A nanobody against an Aha1-type domain from Lysinibacillus, reviewed swap by swap

The target is the Activator of Hsp90 ATPase homologue 1/2-like C-terminal domain-containing protein from Lysinibacillus, possibly one domain of it. The binder is a 114-residue nanobody. A structure prediction model supplies every pose and every binding outcome below; nothing here has been measured, and whether any of these designs really binds is unknown.

Target sequence: MEYKENKSSISIDVSLEKVWHAITDAELLTKWYAPGSTWEIPRLEAGEQIIFTLMPNSHNQLTEKLPMTLTIENVSIHQQFSFYLDIPETLIAISLADDMGKTTVTFNTSGYEASLANLKALLEGNEIPFV

Starting nanobody: DVQLQESGGGLVQAGGSLRLSCAASGSISGIRIMGWWRQAPGKEREFVARITKNGGVLLADSVKGRFTISIDSAENTLALQMNRLKPEDTAVYYCFAFDSLFYWGQGTQVTVSS

Structure prediction before any mutation:
């Protein structure tokens, strides 16, 4: 709710289809969204659950992995993938738009600039900058 | 990166009060949500409260009217004021923060005796 007024966006020089795959595939998400923290998406459908597992690393003080349950809100192919966080009333929505052969990727909240830079680097064949 | 350190837990009799604190350090400017979860022995984690960067507060129904969440941005400290404590509030209380990543503290024990 509070995050809908501020957005994070990036333009990626690949097709909607390739970007859609990268934002909905668990192995690719693990590489760019929060590198090293894993995703399990048994079924890519509204109402289904995702397991996002935050891993211990040099950036947090976890002593063991922390699985979190996310709930898929929307799967509109090549348009939007959204899910609720394991924090009540907190929706993350990732929207795609074609822009003259490039894809604009938009999160409904600020704070995703590093993740988006990672996604762009991954899809354009460059080294991921924020691990 | 964000580091979180809880304090203020302890033993208190039912009807009493405690104030938990969570000091946040590191790259804290990106934090959009901070809050508290708790876990009683043998039970799943239970959401307690969160506060957003713009001051939006949400409390679990079980603690509404008894708990207050606040943040001191000058000290980068999240607080949970717990009043009229009940034995059911006995748990380890964890501070969390979110920007696009989740950060968790190591927890502080709250024990409410009857």
């Amino acid at each position: 709710m509070e995050y809908k007024e501020n957005k994070s966006s990036i333009s990626i020089d690949v097709s909607l289809e390739k970007v859609w795959h990268a934002i909905t595939d668990a192995e690719l998400l693990t590489k760019w969204y929060a590198p090293g923290s894993t995703w399990e998406i048994p079924r890519l459908e509204a109402g289904e659950q995702i397991i996002f597992t935050l891993m211990p690393n040099s950036h947090n003080q976890l002593t063991e992995k922390l699985p979190m349950t996310l709930t898929i809100e929307n799967v509109s192919i090549h348009q939007q993938f959204s899910f609720y966080l394991d924090i009540p009333e907190t929706l993350i929505a990732i929207s795609l738009a074609d822009d003259m052969g490039k894809t604009t990727v938009t999160f409904n909240t600020s704070g995703y600039e590093a993740s988006l830079a990672n996604l762009k680097a991954l899809l354009e064949g460059n080294e991921i900058p924020f691990v | 990166d964000v580091q979180l350190q809880e304090s203020g837990g302890g033993l208190v009799q039912a009807g009493g009060s405690l104030r938990l604190s969570c000091a946040a350090s590191g790259s804290i400017s990106g934090i959009r949500i901070m809050g508290w979860w708790r876990q009683a022995p043998g039970k799943e984690r239970e959401f307690v409260a969160r506060i957003t960067k713009n001051g939006g507060v949400l409390l679990a129904d079980s603690v509404k009217g008894r708990f207050t969440i606040s943040i001191d941005s000058a000290e980068n400290t999240l607080a949970l004021q717990m009043n009229r404590l009940k034995p059911e509030d006995t748990a380890v209380y964890y501070c969390f923060a979110f920007d696009s990543l989740f950060y968790w503290g190591q927890g502080t024990q709250v024990t409410v005796s009857s």

Numbering runs sequentially along each chain, so nanobody positions may differ from standard antibody schemes. In the starting model, the third CDR loop does much of the work. Binder Phe96, Phe98 and Phe102 lie against a nonpolar patch of the target that includes Met68, Leu85 and Ile87, while binder Ser100 reaches target Gly111 and Tyr112. Around this core, binder Ile33 and Arg50 touch target Ile87, binder Leu58 covers target Pro88 and Glu89, and binder Arg45 pairs with target Asp86. Each step below is compared with the parent sequence, meaning the best design so far.

The first step makes two swaps, Ile33→Trp/Arg50→Ser. In the parent sequence, Ile33 in CDR1 rests on target Ile87 and Thr90, and Arg50 in CDR2 also lies on Ile87. What this variant is predicted to do to binding, relative to the parent sequence, is reduce it greatly. The model gives no placement reliable enough to read new contacts. Possibly the bulky tryptophan fits poorly where isoleucine sat, but the two swaps cannot be separated. The parent sequence stays.

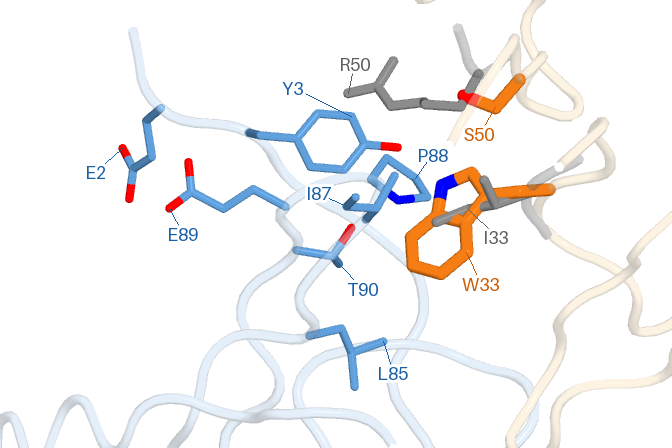
Close-up of Ile33→Trp/Arg50→Ser, with the old side chains gray, the new ones orange and target residues, including Ile87, Pro88, Glu89 and Thr90, blue. Dashes in these pictures mark polar contacts in a single prediction; some don't hold up in repeat predictions, and the text doesn't count them.

The next step is Leu58→Pro/Phe98→Ala. Leu58, in CDR2, covers target Pro88 and Glu89; Phe98, in CDR3, packs against target Leu85 and Ile87. By the model's reckoning, this variant is a far weaker binder than the parent sequence, which is kept. Its pose is too uncertain to show what replaces those contacts. Alanine offers much less nonpolar surface than phenylalanine, a plausible part of the loss, though the proline may share the blame.

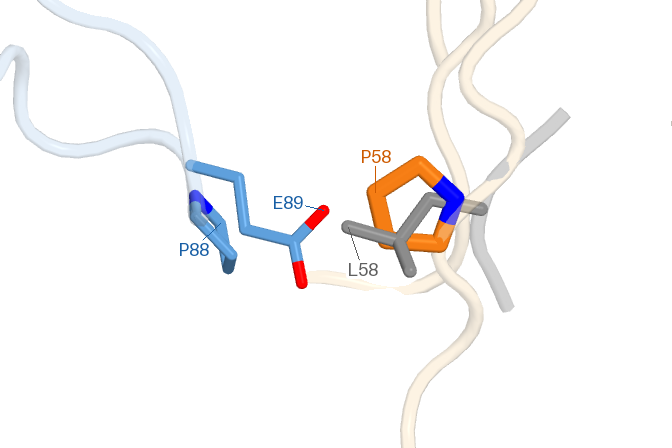
Close-up of the Leu58→Pro swap beside target Pro88 and Glu89.

Then comes Phe96→Asn/Ser100→Asp, both in CDR3. Phe96 sits on target Ile87, while Ser100 hydrogen-bonds to the backbone of target Gly111 and touches Tyr112. The variant, modelled in complex with the target, is seemingly a much weaker binder, and the parent sequence stands. No dependable new contacts can be listed. Polar asparagine is a poor match for nonpolar Ile87, which may contribute; the effect of the added aspartate charge is not isolated.

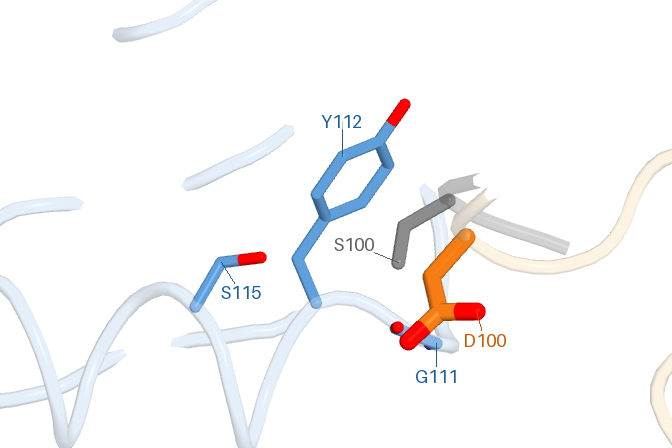
Close-up of the Ser100→Asp swap near target Gly111, Tyr112 and Ser115.

The following step, Phe98→Trp/Phe102→Asn, changes two aromatic residues of CDR3. Phe98 contacts target Leu85 and Ile87; Phe102 contacts the same two residues plus Met68. What the pair is predicted to do to binding, relative to the parent sequence, is cut it heavily, so neither swap is carried forward. The interface is again modelled too loosely to interpret. Asparagine puts a polar group where phenylalanine met nonpolar side chains, a likely handicap, but the result says little about tryptophan by itself.

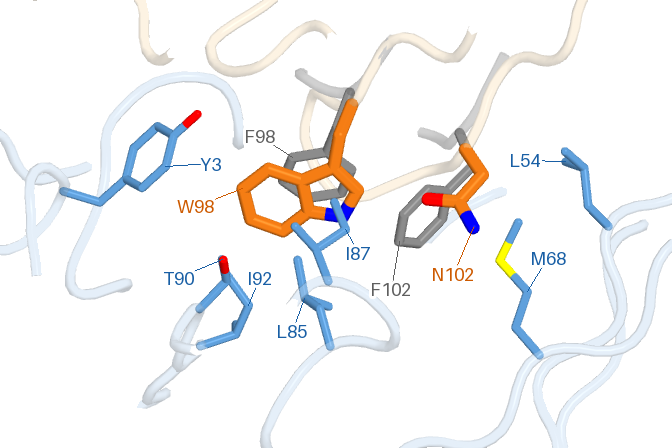
Close-up of Phe98→Trp/Phe102→Asn, the variant laid onto the earlier design's pose, with target Met68, Leu85, Ile87, Thr90 and Ile92 among the residues drawn.

Asp99→Pro is a single swap in CDR3. Asp99 makes only slight contact with target Ser110. By the model's reckoning, the Asp99→Pro variant is a stronger binder than the parent sequence, and it becomes the new parent. Pro99 now lies against target Gly111, while binder Ile33 loses its contact with Ile87. The gain may come from replacing a little-used charge with a compact nonpolar ring.

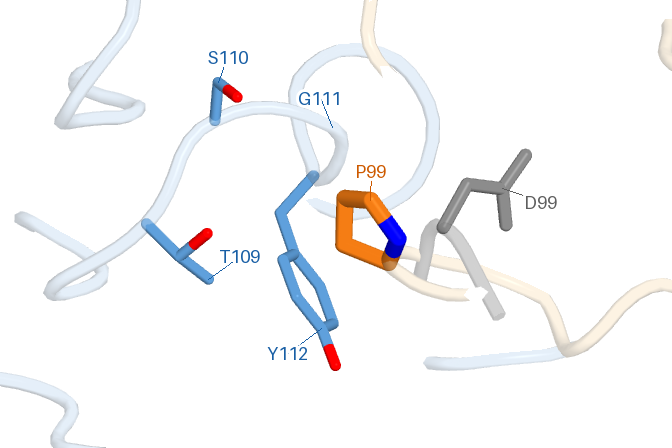
Close-up of Asp99→Pro near target Thr109, Ser110, Gly111 and Tyr112.

Next is Leu58→Val/Pro99→Thr. Leu58 touches target Pro88, and Pro99 touches target Gly111. The variant, modelled in complex with the target, is seemingly no different as a binder, and the parent sequence is retained. Val58 keeps the Pro88 contact, as a smaller nonpolar side chain reasonably could. Thr99 holds no lasting contact, but binder Arg50 gains a hydrogen bond to the backbone of Pro88 and, like Ile33, now meets Ile87. These gains may offset the loss at position 99.

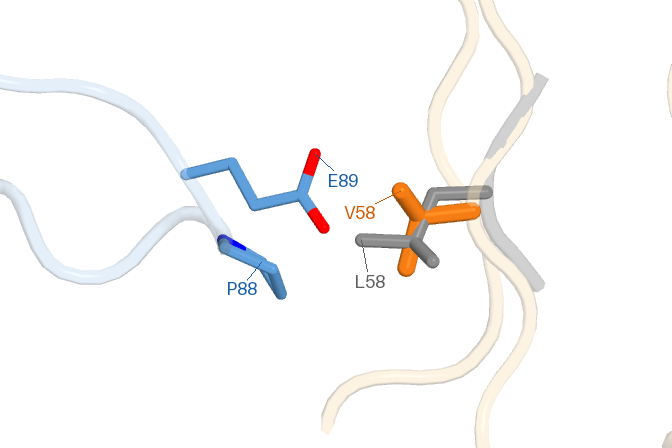
Close-up of the Leu58→Val swap against target Pro88 and Glu89.

Arg32→Lys/Phe102→Met follows. Arg32, in CDR1, only grazes target Thr109, whereas Phe102 packs on target Met68, Leu85 and Ile87. What this variant is predicted to do to binding, relative to the parent sequence, is essentially nothing, and neither swap is kept. Lys32 hydrogen-bonds to target Asn6, while Met102 shifts to target His59. The new polar contact may compensate for the lost nonpolar ones, though the model does not show this directly.

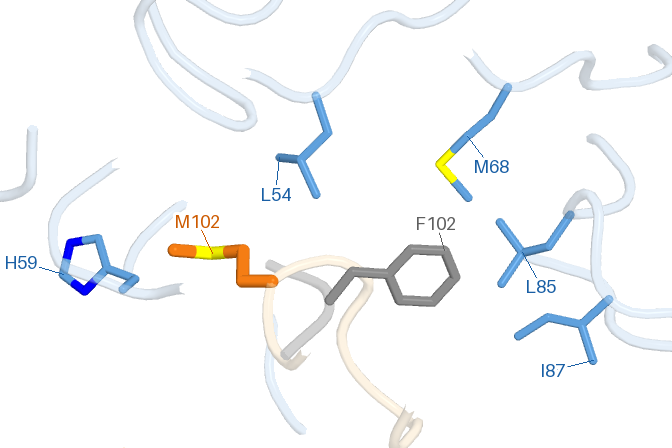
Close-up of the Phe102→Met swap, with target His59, Met68, Leu85 and Ile87 among the residues drawn.

The same two positions change again in Arg32→Glu/Phe102→Tyr. As before, Arg32 has only a weak brush with Thr109, and Phe102 covers Met68, Leu85 and Ile87. By the model's reckoning, this variant is a stronger binder than the parent sequence, and both swaps are carried forward. Glu32 hydrogen-bonds to target Asn6 and Ser110. Tyr102 keeps all three nonpolar contacts and adds a hydrogen bond to target Asp86. Tyrosine's mix of aromatic ring and polar hydroxyl seems to suit this spot, but the credit cannot yet be divided.

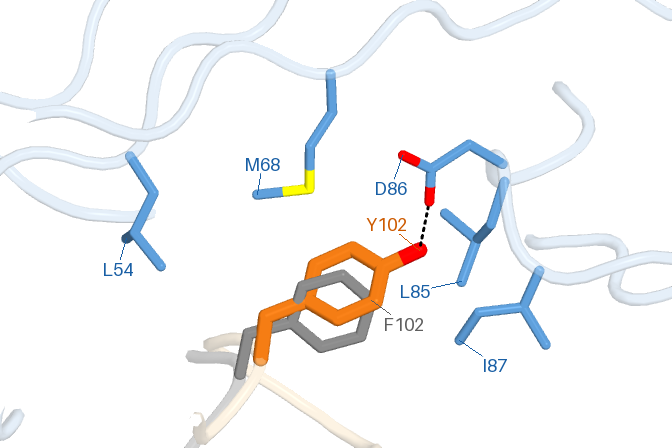
Close-up of the Phe102→Tyr swap near target Met68, Leu85, Asp86 and Ile87.

Ser100→Gly/Tyr102→Phe comes next. Ser100 hydrogen-bonds to the backbone of target Gly111 and touches Tyr112; Tyr102 covers the nonpolar patch and bonds to Asp86. The variant, modelled in complex with the target, is seemingly a weaker binder, so the parent sequence remains. Gly100 makes a backbone hydrogen bond to Tyr112, and Phe102 contacts target Phe52, Met68 and Leu85. Phenylalanine has no hydroxyl to keep the Asp86 bond, one likely cost, although binder Phe98 also loses Ile87.

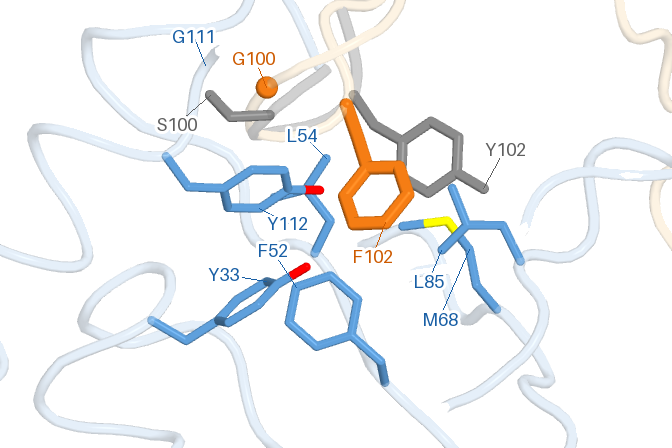
Close-up of Ser100→Gly/Tyr102→Phe, with target Phe52, Met68, Leu85, Gly111 and Tyr112 among the residues drawn.

The next pair is Leu101→Ala/Tyr102→Glu. Leu101 sits on target Ala34, beside Tyr102 with its nonpolar contacts and Asp86 bond. What this variant is predicted to do to binding, relative to the parent sequence, is weaken it severely, and it is set aside. Ala101 now meets target Phe52, and Glu102 moves to Ala34, Leu54 and His59. A charged side chain is a poor substitute for an aromatic one on this nonpolar patch, though the smaller residue at 101 may also matter.

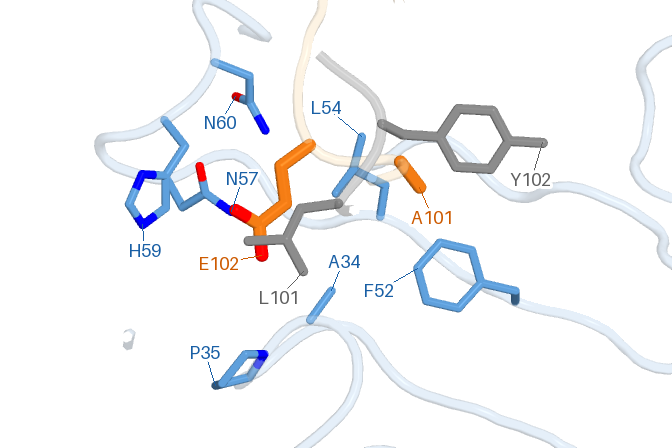
Close-up of Leu101→Ala/Tyr102→Glu, the old binder laid onto the new pose, with target Ala34, Phe52, Leu54 and His59 among the residues drawn.

Phe98→Trp/Ser100→Gly is tried next. Phe98 packs on target Leu85, Ile87, Thr90 and Ile92; Ser100 bonds to the backbone of Gly111 and touches Tyr112. By the model's reckoning, this variant is a stronger binder than the parent sequence, and both swaps are carried forward. Trp98 keeps its predecessor's contacts, adds Thr109 and hydrogen-bonds to Tyr112, while Gly100 makes only light contact. Tryptophan's larger, partly polar ring system is the likelier source of the gain, but the swaps are not separated.

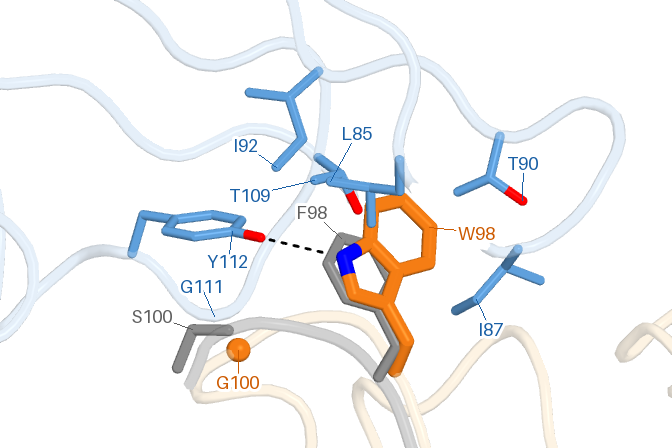
Close-up of Phe98→Trp/Ser100→Gly, with target Leu85, Ile87, Thr90, Ile92, Thr109 and Tyr112 among the residues drawn.

Tyr102→Phe is now made alone. Tyr102 contacts target Met68, Asp86 and Ile87, with a hydrogen bond to Asp86. The variant, modelled in complex with the target, is seemingly a far weaker binder, and the parent sequence is kept. Phe102 still packs on Met68 and Ile87 and gains Leu85, but the Asp86 bond is gone. With only the hydroxyl removed, that polar contact is the natural suspect.

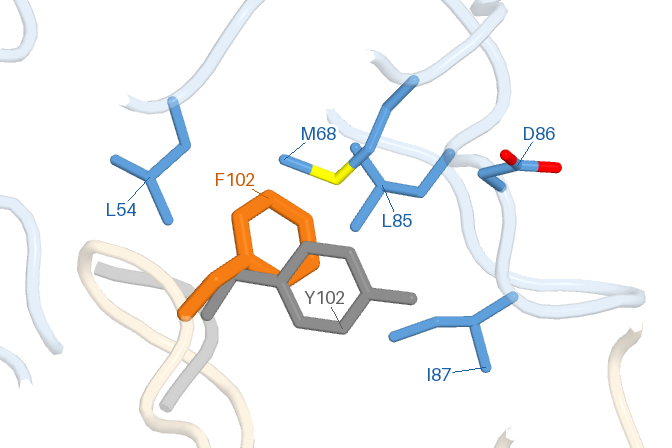
Close-up of Tyr102→Phe near target Met68, Leu85, Asp86 and Ile87.

Gly56→Ser/Tyr102→Phe pairs that swap with one in CDR2. Gly56 has no steady contact with the target; Tyr102 is as just described. What this variant is predicted to do to binding, relative to the parent sequence, is reduce it, so the parent stays. Ser56 finds no steady contact either, and Phe102 again lacks the Asp86 bond, the probable cause. The contacts do not explain why the drop is smaller than for Tyr102→Phe alone.

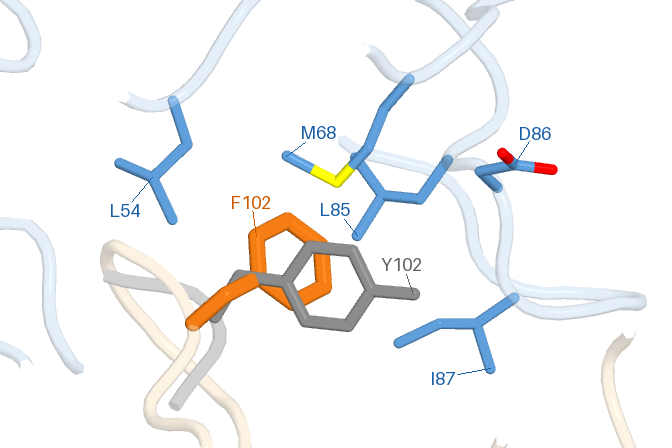
Close-up of the Tyr102→Phe swap, made here alongside Gly56→Ser, with target Met68, Leu85, Asp86 and Ile87 among the residues drawn.

Pro99→Thr is tested singly. Pro99 packs on target Thr109 and Ser110. By the model's reckoning, the Pro99→Thr variant is a far weaker binder than the parent sequence, which is retained. Thr99 has only faint contact with Ser110 and Gly111. Nearby, binder Trp98 loses its hydrogen bond to Tyr112, and Glu32 loses its bond to Asn6. Threonine is less rigid than proline, so the loop may no longer hold these neighbors in place.

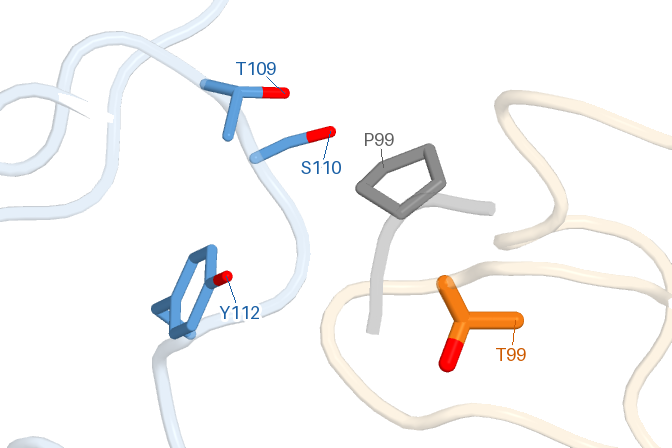
Close-up of Pro99→Thr near target Thr109, Ser110 and Tyr112.

Glu32→Lys/Tyr102→Phe is the next combination. Glu32 hydrogen-bonds to target Asn6, and Tyr102 makes its nonpolar contacts and Asp86 bond. The variant, modelled in complex with the target, is seemingly a weaker binder, and the parent sequence is unchanged. Lys32 bonds to Thr109 instead, while Phe102 keeps Met68 and Ile87 but not Asp86. The missing hydroxyl again offers a reason; the effect of the charge reversal at position 32 remains unclear.

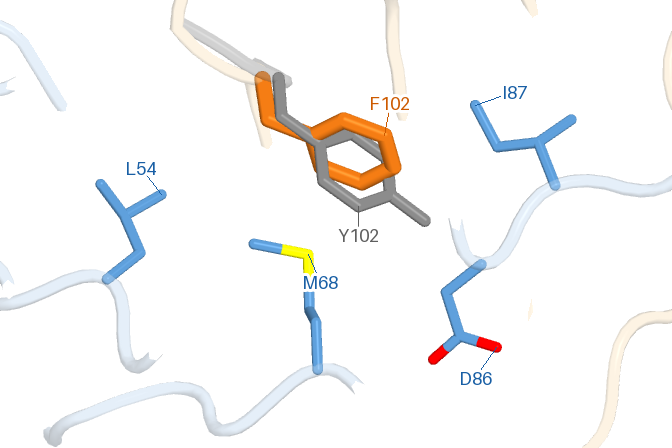
Close-up of the Tyr102→Phe swap, made here alongside Glu32→Lys, near target Leu54, Met68, Asp86 and Ile87.

The best design overall is therefore the one carrying Arg32→Glu, Phe98→Trp, Asp99→Pro, Ser100→Gly and Phe102→Tyr. It is predicted to bind far better than the starting nanobody, with moderate confidence in its modelled interface.

Final nanobody: DVQLQESGGGLVQAGGSLRLSCAASGSISGIEIMGWWRQAPGKEREFVARITKNGGVLLADSVKGRFTISIDSAENTLALQMNRLKPEDTAVYYCFAWPGLYYWGQGTQVTVSS

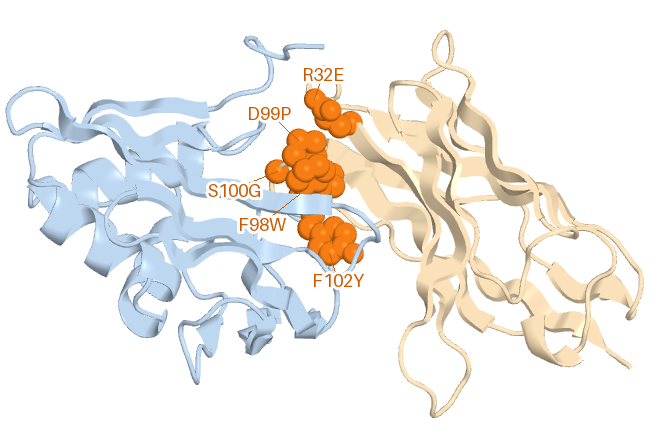
The whole final complex, target pale blue and binder pale orange, with the side chains that differ from the start shown as orange spheres.

What this target wants, as far as the predictions show, is an aromatic CDR3 that can also make well-placed polar contacts. At binder position 102 they favor tyrosine, which covers Met68 and Ile87 while bonding to Asp86; phenylalanine alone costs a great deal in the later design, and asparagine or glutamate fares badly in combination. At 98 they favor a large aromatic, with tryptophan promising beside Gly100. At 99 they favor proline over the original aspartate. Threonine there is costly in the later design, though an earlier pairing with Val58 came out even.

Other positions carry more doubt. Phe96 is best left nonpolar against Ile87, and Ile33, Arg50 and Leu101 are best left alone, since their swaps were tested only in losing pairs. Position 58 suits a nonpolar side chain against Pro88, with valine apparently tolerated. Position 32 favors a polar residue able to reach Asn6, but glutamate's own share is unproven. The main things to avoid are polar or charged replacements facing the Met68, Leu85 and Ile87 patch, and the loss of the Asp86 bond.